Interviewer: The target is cyanobacterial small ribosomal subunit protein bS6: MSNNYEMMYILRPDLSEEQVQEVSSKYKTMLQDSGASDLQVQVRGKRHLAYPIQNFNDGIYIQVNYKADGSQIKAVERDMRLGEMVIRYLTMKLDAEPIALEADAPPSEPAAPGA

The starting antibody Fv, numbered sequentially along each chain, is: VH: EVQLVESGGGLVQPGGSLRLSCAASGFRIKRNSMNWVRQAPGKGLEWVGEIDYFLGKITTHYAESVKGRFTISRDDSKNSLYLQMNSLKTEDTAVYYCARLPFQYTINGKPTDEEDPWGQGTTVTVSS VL: DIVMTQTPLSLSVTPGQPASISCKSSQSLRLVPEYEALNWVLQKPGQSPQRLIYEVSNRASGVPDRFSGSGSGTDFTLKISRVEAEDVGVYYCMQTYSLVTFGQGTKLEIK

Modelled complex:
Amino acid sequence: MSNNYEMMYILRPDLSEEQVQEVSSKYKTMLQDSGASDLQVQVRGKRHLAYPIQNFNDGIYIQVNYKADGSQIKAVERDMRLGEMVIRYLTMKLDAEPIALEADAPPSEPAAPGA
Amino acid sequence: EVQLVESGGGLVQPGGSLRLSCAASGFRIKRNSMNWVRQAPGKGLEWVGEIDYFLGKITTHYAESVKGRFTISRDDSKNSLYLQMNSLKTEDTAVYYCARLPFQYTINGKPTDEEDPWGQGTTVTVSS
Amino acid sequence: DIVMTQTPLSLSVTPGQPASISCKSSQSLRLVPEYEALNWVLQKPGQSPQRLIYEVSNRASGVPDRFSGSGSGTDFTLKISRVEAEDVGVYYCMQTYSLVTFGQGTKLEIK
Repeated sequence: MSNNYEMMYILRPDLSEEQVQEVSSKYKTMLQDSGASDLQVQVRGKRHLAYPIQNFNDGIYIQVNYKADGSQIKAVERDMRLGEMVIRYLTMKLDAEPIALEADAPPSEPAAPGA
Repeated sequence: EVQLVESGGGLVQPGGSLRLSCAASGFRIKRNSMNWVRQAPGKGLEWVGEIDYFLGKITTHYAESVKGRFTISRDDSKNSLYLQMNSLKTEDTAVYYCARLPFQYTINGKPTDEEDPWGQGTTVTVSS
Repeated sequence: DIVMTQTPLSLSVTPGQPASISCKSSQSLRLVPEYEALNWVLQKPGQSPQRLIYEVSNRASGVPDRFSGSGSGTDFTLKISRVEAEDVGVYYCMQTYSLVTFGQGTKLEIK
């Protein structure tokens, strides 16, 4: 059984372009070697973080989409957790309901704060 | 067919508020970085802000010129993007576009062939 | 913030002649060694902007091969080998290394 997965992670902002390539290629290879297919790795760019992570105020956003049976996830995430380059990560199954929070304006309040 | 349609523009006095809407069709906004870009009369394009989805959370970023005054939101059930504009200034007068801006590098070497839709724009005029 | 500077800001070109537009960024746009986050957008008269070139040199779908992009680091160029009447409009470079910034635009006109 093959499912669609989306793995998102944030790299330290002080990595060189070569280091970004090395880390992103490492996780691509780990997924491929463990049976994942249809991999697409996107380097989404640098962003200022809403709050500091490990005292970093910025991060480099990476997204990986792939097909797999899901057995690959724990090993990849463990490596990210134990390493020093990835400061945040999450893997989601795309066949599931989206996690994204709904942004909606209240119908009866003319000036909903933070709408 | 991939399409974006803006609405909600109009005339407003300085200090006023206005809410713009952007309805998407042919794709789901919840999986995309969605952006507002504006163009003042006779001027170039200026990025206003981004709403995206990353690490299970909605994220937003804003240009310094609008930070604290503008808020981007989305309604995934209506497949719609919003720009709430408060404390409007005359320099906010512009045509406002919503756009999907697909600017990620794909390491496996396949270029994306997805369309990069921009809406037709909606005009906001801030004047006394 | 990353500043994008275009030159020239205006071009008037005889049909069939080449055109060249320069874009300089205030810092390197290289996210990885083989990828630079520099794009070109065209806004034809009375129209919304549209994608022209992405990742420095890749033409968007439907863009004629007379358009080419080149450059690296902080210096980028858009070339039109033989300008046609339909090419009139305003050309913007746009960085996506960190959020989005546009150049000032270059207005292309037919002489």

All structures and binding effects here are computed, not measured.

What do heavy-chain Leu55Phe and Pro102Asn do?

Designer: Together they are predicted to be beneficial, making this design the template for further changes. In CDR-H2, Leu55 rests against target Met8, Ile10, Arg88, Tyr89 and Leu90. Phenylalanine also reaches target Tyr9 and Tyr61, plausibly filling this largely hydrophobic patch better. Heavy-chain position 102 makes no lasting contact either way, but the pose shifts, so credit is uncertain.

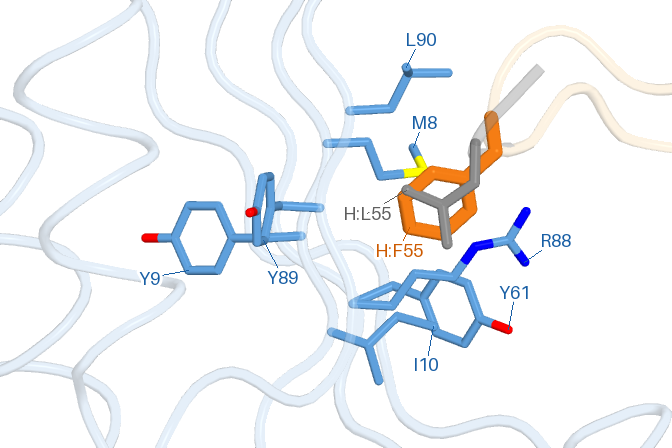
Heavy-chain Leu55Phe near target Met8, Ile10 and Tyr61, with the old side chain gray, the new orange and target residues blue. Throughout, dashed lines are the polar contacts of just the one model drawn; the text goes by what most predictions agree on, which may be fewer bonds.

Interviewer: What about heavy-chain Phe55Trp with light-chain Tyr97Arg?

Designer: That is predicted to be strongly deleterious. No reliable binding pose emerges, so explanations are tentative. Tryptophan may overfill phenylalanine's patch, while arginine puts a positive charge where CDR-L3 tyrosine lay against target Lys46.

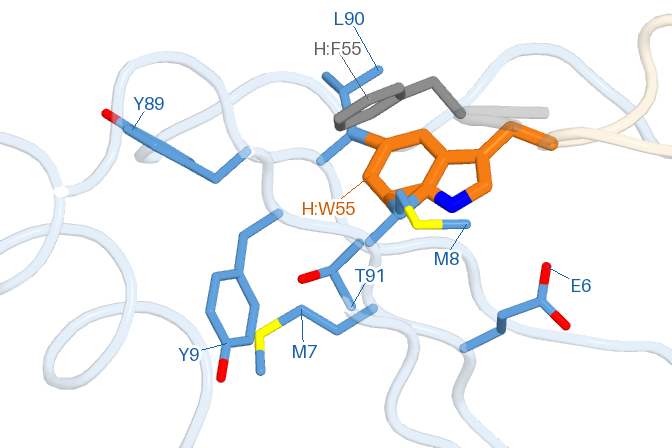
Heavy-chain Phe55Trp with target Met8, Tyr89 and Leu90.

Interviewer: And heavy-chain Phe55Leu with Gln104Glu?

Designer: The pair is predicted to be deleterious. Leucine gives up target Tyr61. In CDR-H3, glutamine hydrogen-bonds to target Gln42 and touches Arg44, whereas glutamate holds neither, despite a charge complementary to arginine. Either loss could matter.

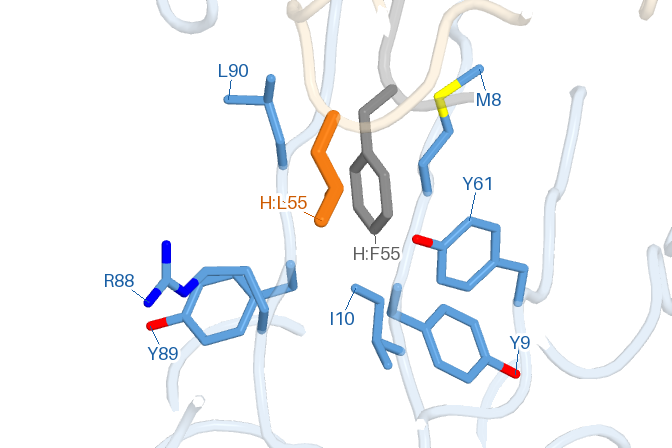
Heavy-chain Phe55Leu with target Met8, Ile10 and Tyr61.

Interviewer: How do heavy-chain Phe54Arg and light-chain Ser98Val fare?

Designer: They are predicted to be deleterious. Phe54 sits among target Met8, Arg44, Arg47 and Tyr61; its replacement is probably repelled by those arginines. Valine, lacking serine's hydroxyl, loses a hydrogen bond to the backbone of target Lys46.

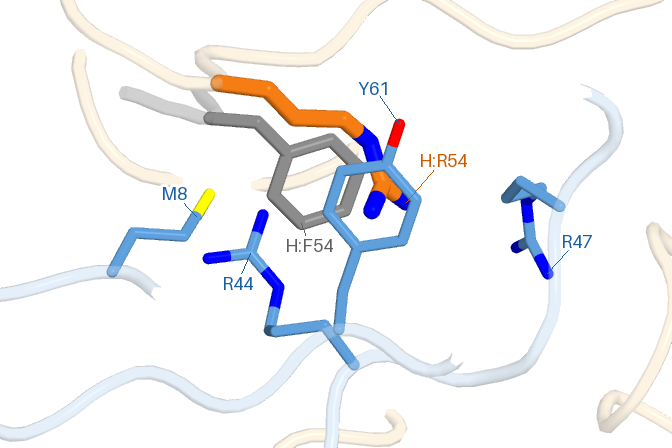
Heavy-chain Phe54Arg with target Met8, Arg44, Arg47 and Tyr61.

Interviewer: What about heavy-chain Tyr53Met with Phe55Leu?

Designer: The effect is predicted to be neutral, so the template stays. Tyrosine and methionine both merely graze the target. Leucine loses target Tyr9 and Leu90 but here keeps Tyr61, which may explain the tolerance.

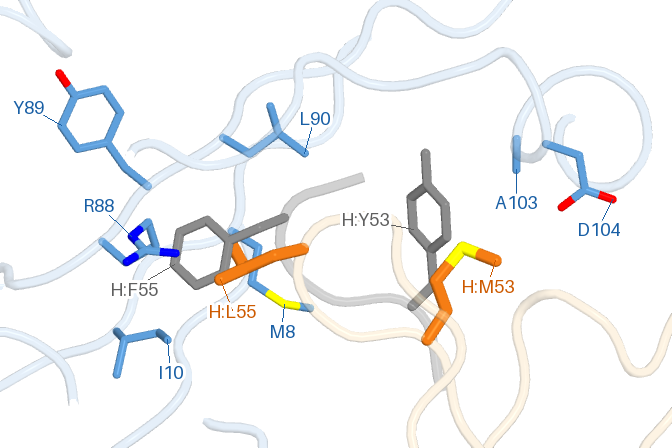
Heavy-chain Phe55Leu and Tyr53Met with target Met8, Ile10 and Asp104.

Interviewer: And heavy-chain Gln104Tyr with light-chain Val32Leu?

Designer: This design is predicted to be beneficial and becomes the template. Tyrosine forgoes glutamine's hydrogen bond but still lies against target Gln42 and Arg44. In CDR-L1, leucine keeps valine's contacts with target helix residues Val20 and Gln21 and extends to Val43 on a strand. Either larger side chain may improve the fit.

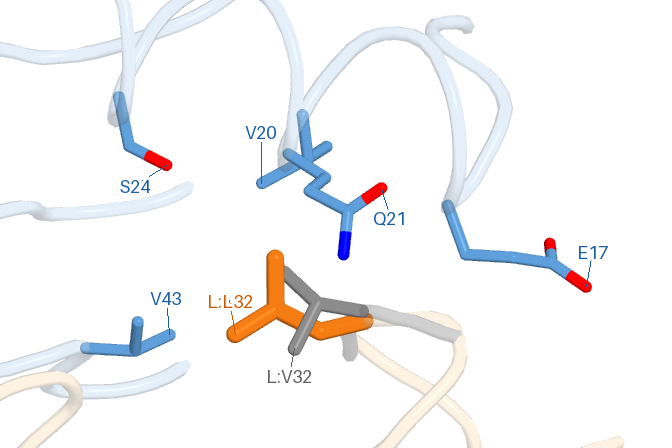
Light-chain Val32Leu with target Val20, Gln21 and Val43.

Interviewer: What follows from heavy-chain Ile107Trp and light-chain Ser98Glu?

Designer: The combination is predicted to be deleterious. Ile107 pairs backbone to backbone with target Val41 and touches Val43. Tryptophan reaches target Lys28, but the pose shifts and that pairing disappears, as does the one between heavy-chain Tyr105 and target Val43. Glutamate loses serine's hydrogen bond and approaches target Asp58, probably adding repulsion.

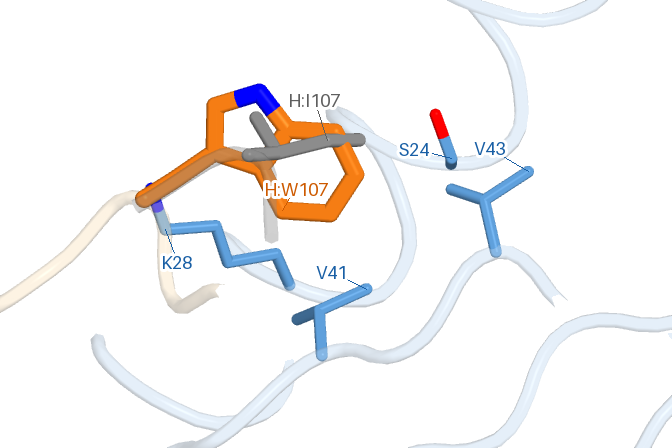
Heavy-chain Ile107Trp with target Lys28, Val41 and Val43.

Interviewer: How about light-chain Leu32Lys and Pro33Lys?

Designer: These are predicted to be strongly deleterious, leaving no dependable model of the complex. Proline lay against target Glu17, Glu18 and Gln21, which might seem to invite lysine. However, losing leucine's hydrophobic contacts and proline's loop rigidity may outweigh any attraction.

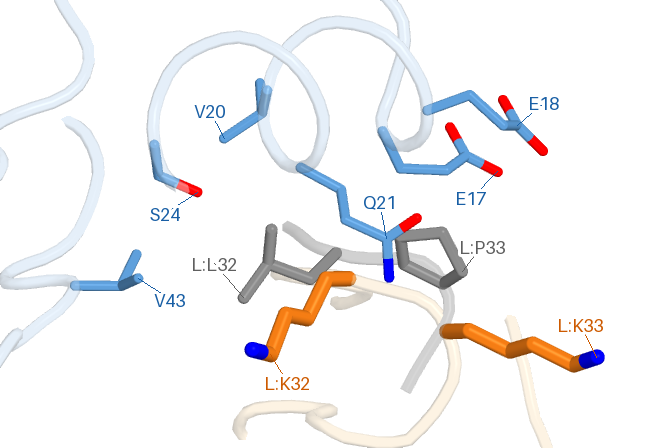
Light-chain Leu32Lys and Pro33Lys, overlaid on the template's pose, with target Glu17, Glu18, Val20 and Val43.

Interviewer: And heavy-chain Phe55Met with Tyr104Asn?

Designer: That design is predicted to be deleterious. Methionine misses target Tyr9 and Tyr61, and the pose moves. Asparagine keeps tyrosine's partners and hydrogen-bonds to target Gln42, apparently too little to offset removing the aromatic rings.

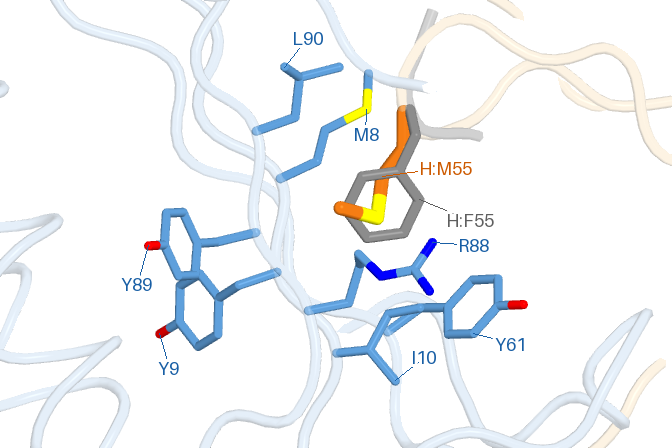
Heavy-chain Phe55Met with target Met8, Tyr9 and Tyr61.

Interviewer: What do heavy-chain Asp52Asn and Asn108Asp do?

Designer: They are predicted to be neutral and are not kept. Position 52 trades its salt bridge with target Arg44 for a hydrogen bond, while position 108 goes from skimming target Lys28 to forming a salt bridge with it. The effects may cancel.

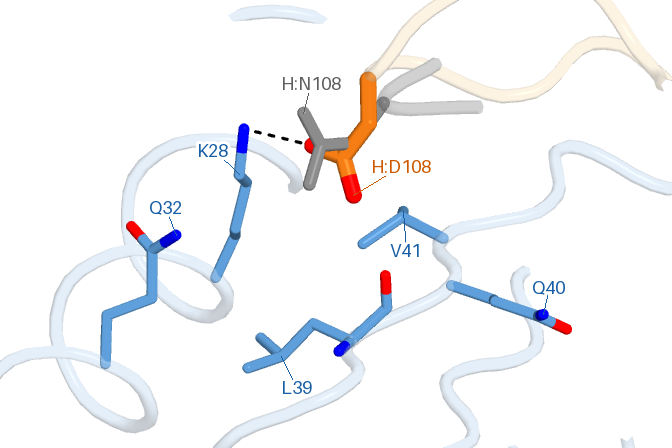
Heavy-chain Asn108Asp with target Lys28, Gln32 and Leu39.

Interviewer: How do heavy-chain Tyr53Lys and Phe103Leu fare?

Designer: The pair is predicted to be beneficial, giving a new template. Tyrosine only brushed target Met8 and Arg44; in the shifted pose, Lys53 makes a backbone hydrogen bond to that arginine. Heavy-chain position 103 stays marginal. The new bond may help, though it implies no preference for lysine's charge, and neither change is isolated.

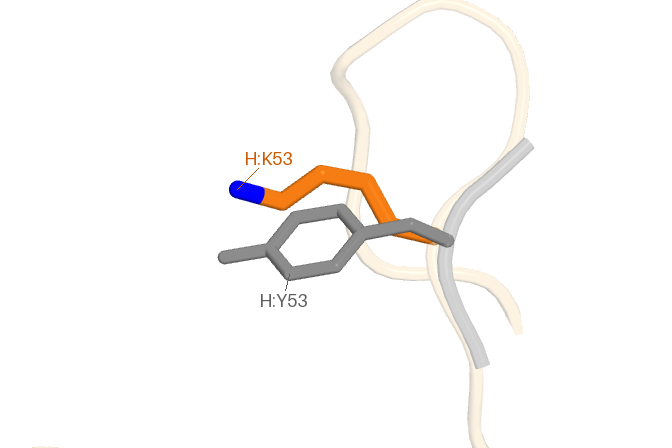
Heavy-chain Tyr53Lys, with no target residue near enough to draw.

Interviewer: What about heavy-chain Thr112Leu with light-chain Val100Ala?

Designer: This is predicted to be strongly deleterious. Neither original residue consistently contacts the target; leucine just grazes target Gln40, and alanine stays clear. Yet the pose shifts, separating heavy-chain Lys53, His61 and Thr106 from their target partners Arg44, Arg47 and Gln40. The original residues may support the CDR3 loops.

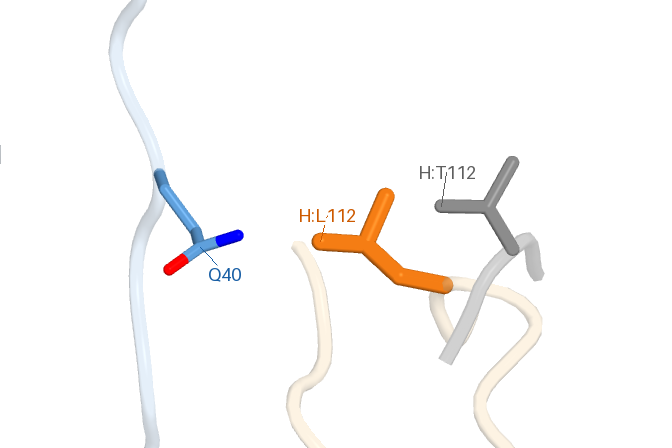
Heavy-chain Thr112Leu near target Gln40, with the template overlaid on the new pose.

Interviewer: And heavy-chain Phe55Leu with Tyr104Phe?

Designer: Those changes are predicted to be deleterious. Phenylalanine preserves tyrosine's contacts with target Gln42 and Arg44, but leucine loses Tyr61. The altered pose also costs heavy-chain Lys53 its hydrogen bond, which may contribute.

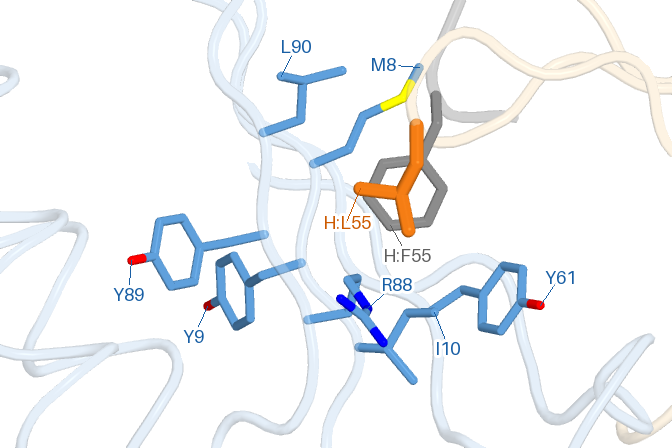
Heavy-chain Phe55Leu with target Ile10, Tyr61 and Leu90.

Interviewer: How about light-chain Ser61Arg and Ser98Thr?

Designer: Together they are predicted to be strongly deleterious. Position 61, in CDR-L2, has no stable contact before or after. Threonine keeps the hydrogen bond to target Lys46 but no longer nestles against it. The pose shifts, shedding contacts with target Arg47 and Gln21; the local contacts don't explain so large an effect.

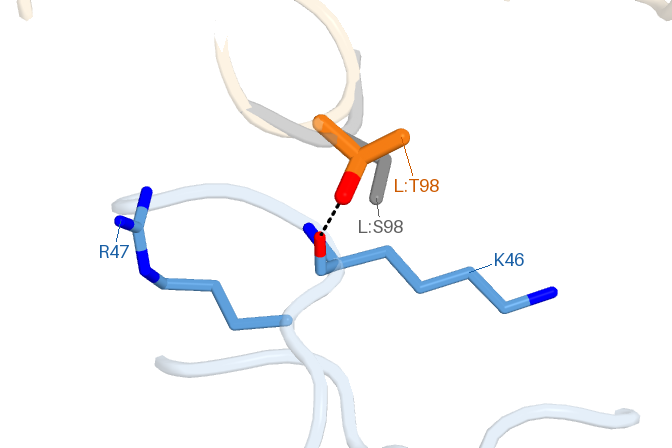
Light-chain Ser98Thr with target Lys46 and Arg47.

Interviewer: And heavy-chain Phe27Arg with Glu115Arg?

Designer: The result is predicted to be strongly deleterious. Neither position steadily engages the target, although Arg27 now brushes target Ala103. The pose moves, breaking backbone hydrogen bonds to target Val43 and Arg44. Perhaps the arginines disturb the shapes of CDR-H1 and CDR-H3.

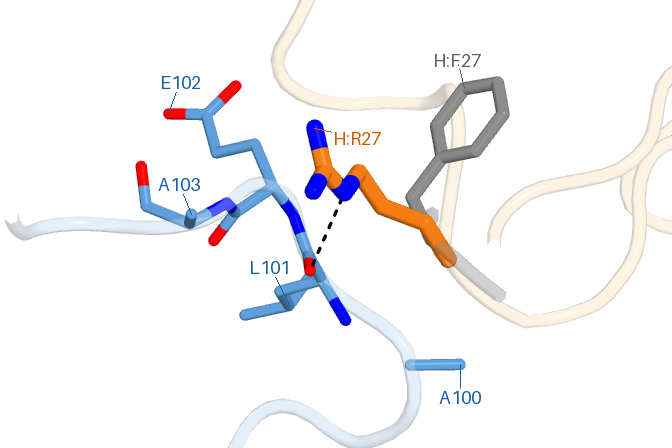
Heavy-chain Phe27Arg near target Glu102 and Ala103, with the template overlaid on the new pose.

Interviewer: Which design is best overall?

Designer: The one carrying heavy-chain Tyr53Lys, Leu55Phe, Pro102Asn, Phe103Leu and Gln104Tyr, plus light-chain Val32Leu. It is predicted to bind far better than the start: VH: EVQLVESGGGLVQPGGSLRLSCAASGFRIKRNSMNWVRQAPGKGLEWVGEIDKFFGKITTHYAESVKGRFTISRDDSKNSLYLQMNSLKTEDTAVYYCARLNLYYTINGKPTDEEDPWGQGTTVTVSS VL: DIVMTQTPLSLSVTPGQPASISCKSSQSLRLLPEYEALNWVLQKPGQSPQRLIYEVSNRASGVPDRFSGSGSGTDFTLKISRVEAEDVGVYYCMQTYSLVTFGQGTKLEIK

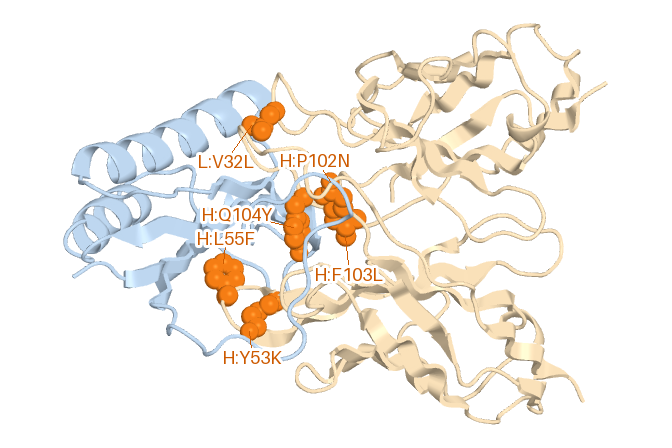
The final complex, with the target pale blue, the binder pale orange and changed side chains as orange spheres.

Interviewer: What does this target want from a binder?

Designer: With the caveat that changes came in pairs, the predictions favor phenylalanines at heavy-chain 54 and 55 against target Met8 and Tyr61. Along target Val41 to Arg44, they favor heavy-chain Tyr104, with backbone pairing from Tyr105 and Ile107. In the light chain, they favor hydrophobic Leu32 and Pro33 against the helix, and small, hydrogen-bonding Ser98 beside target Lys46. Acidic heavy-chain Glu50 and Asp52 complement target Arg47 and Arg44.

They argue against like charges near those arginines or target Asp58, tryptophan at heavy-chain 55 or 107, lysines at light-chain 32 and 33, and assuming that residues outside the interface are free to change.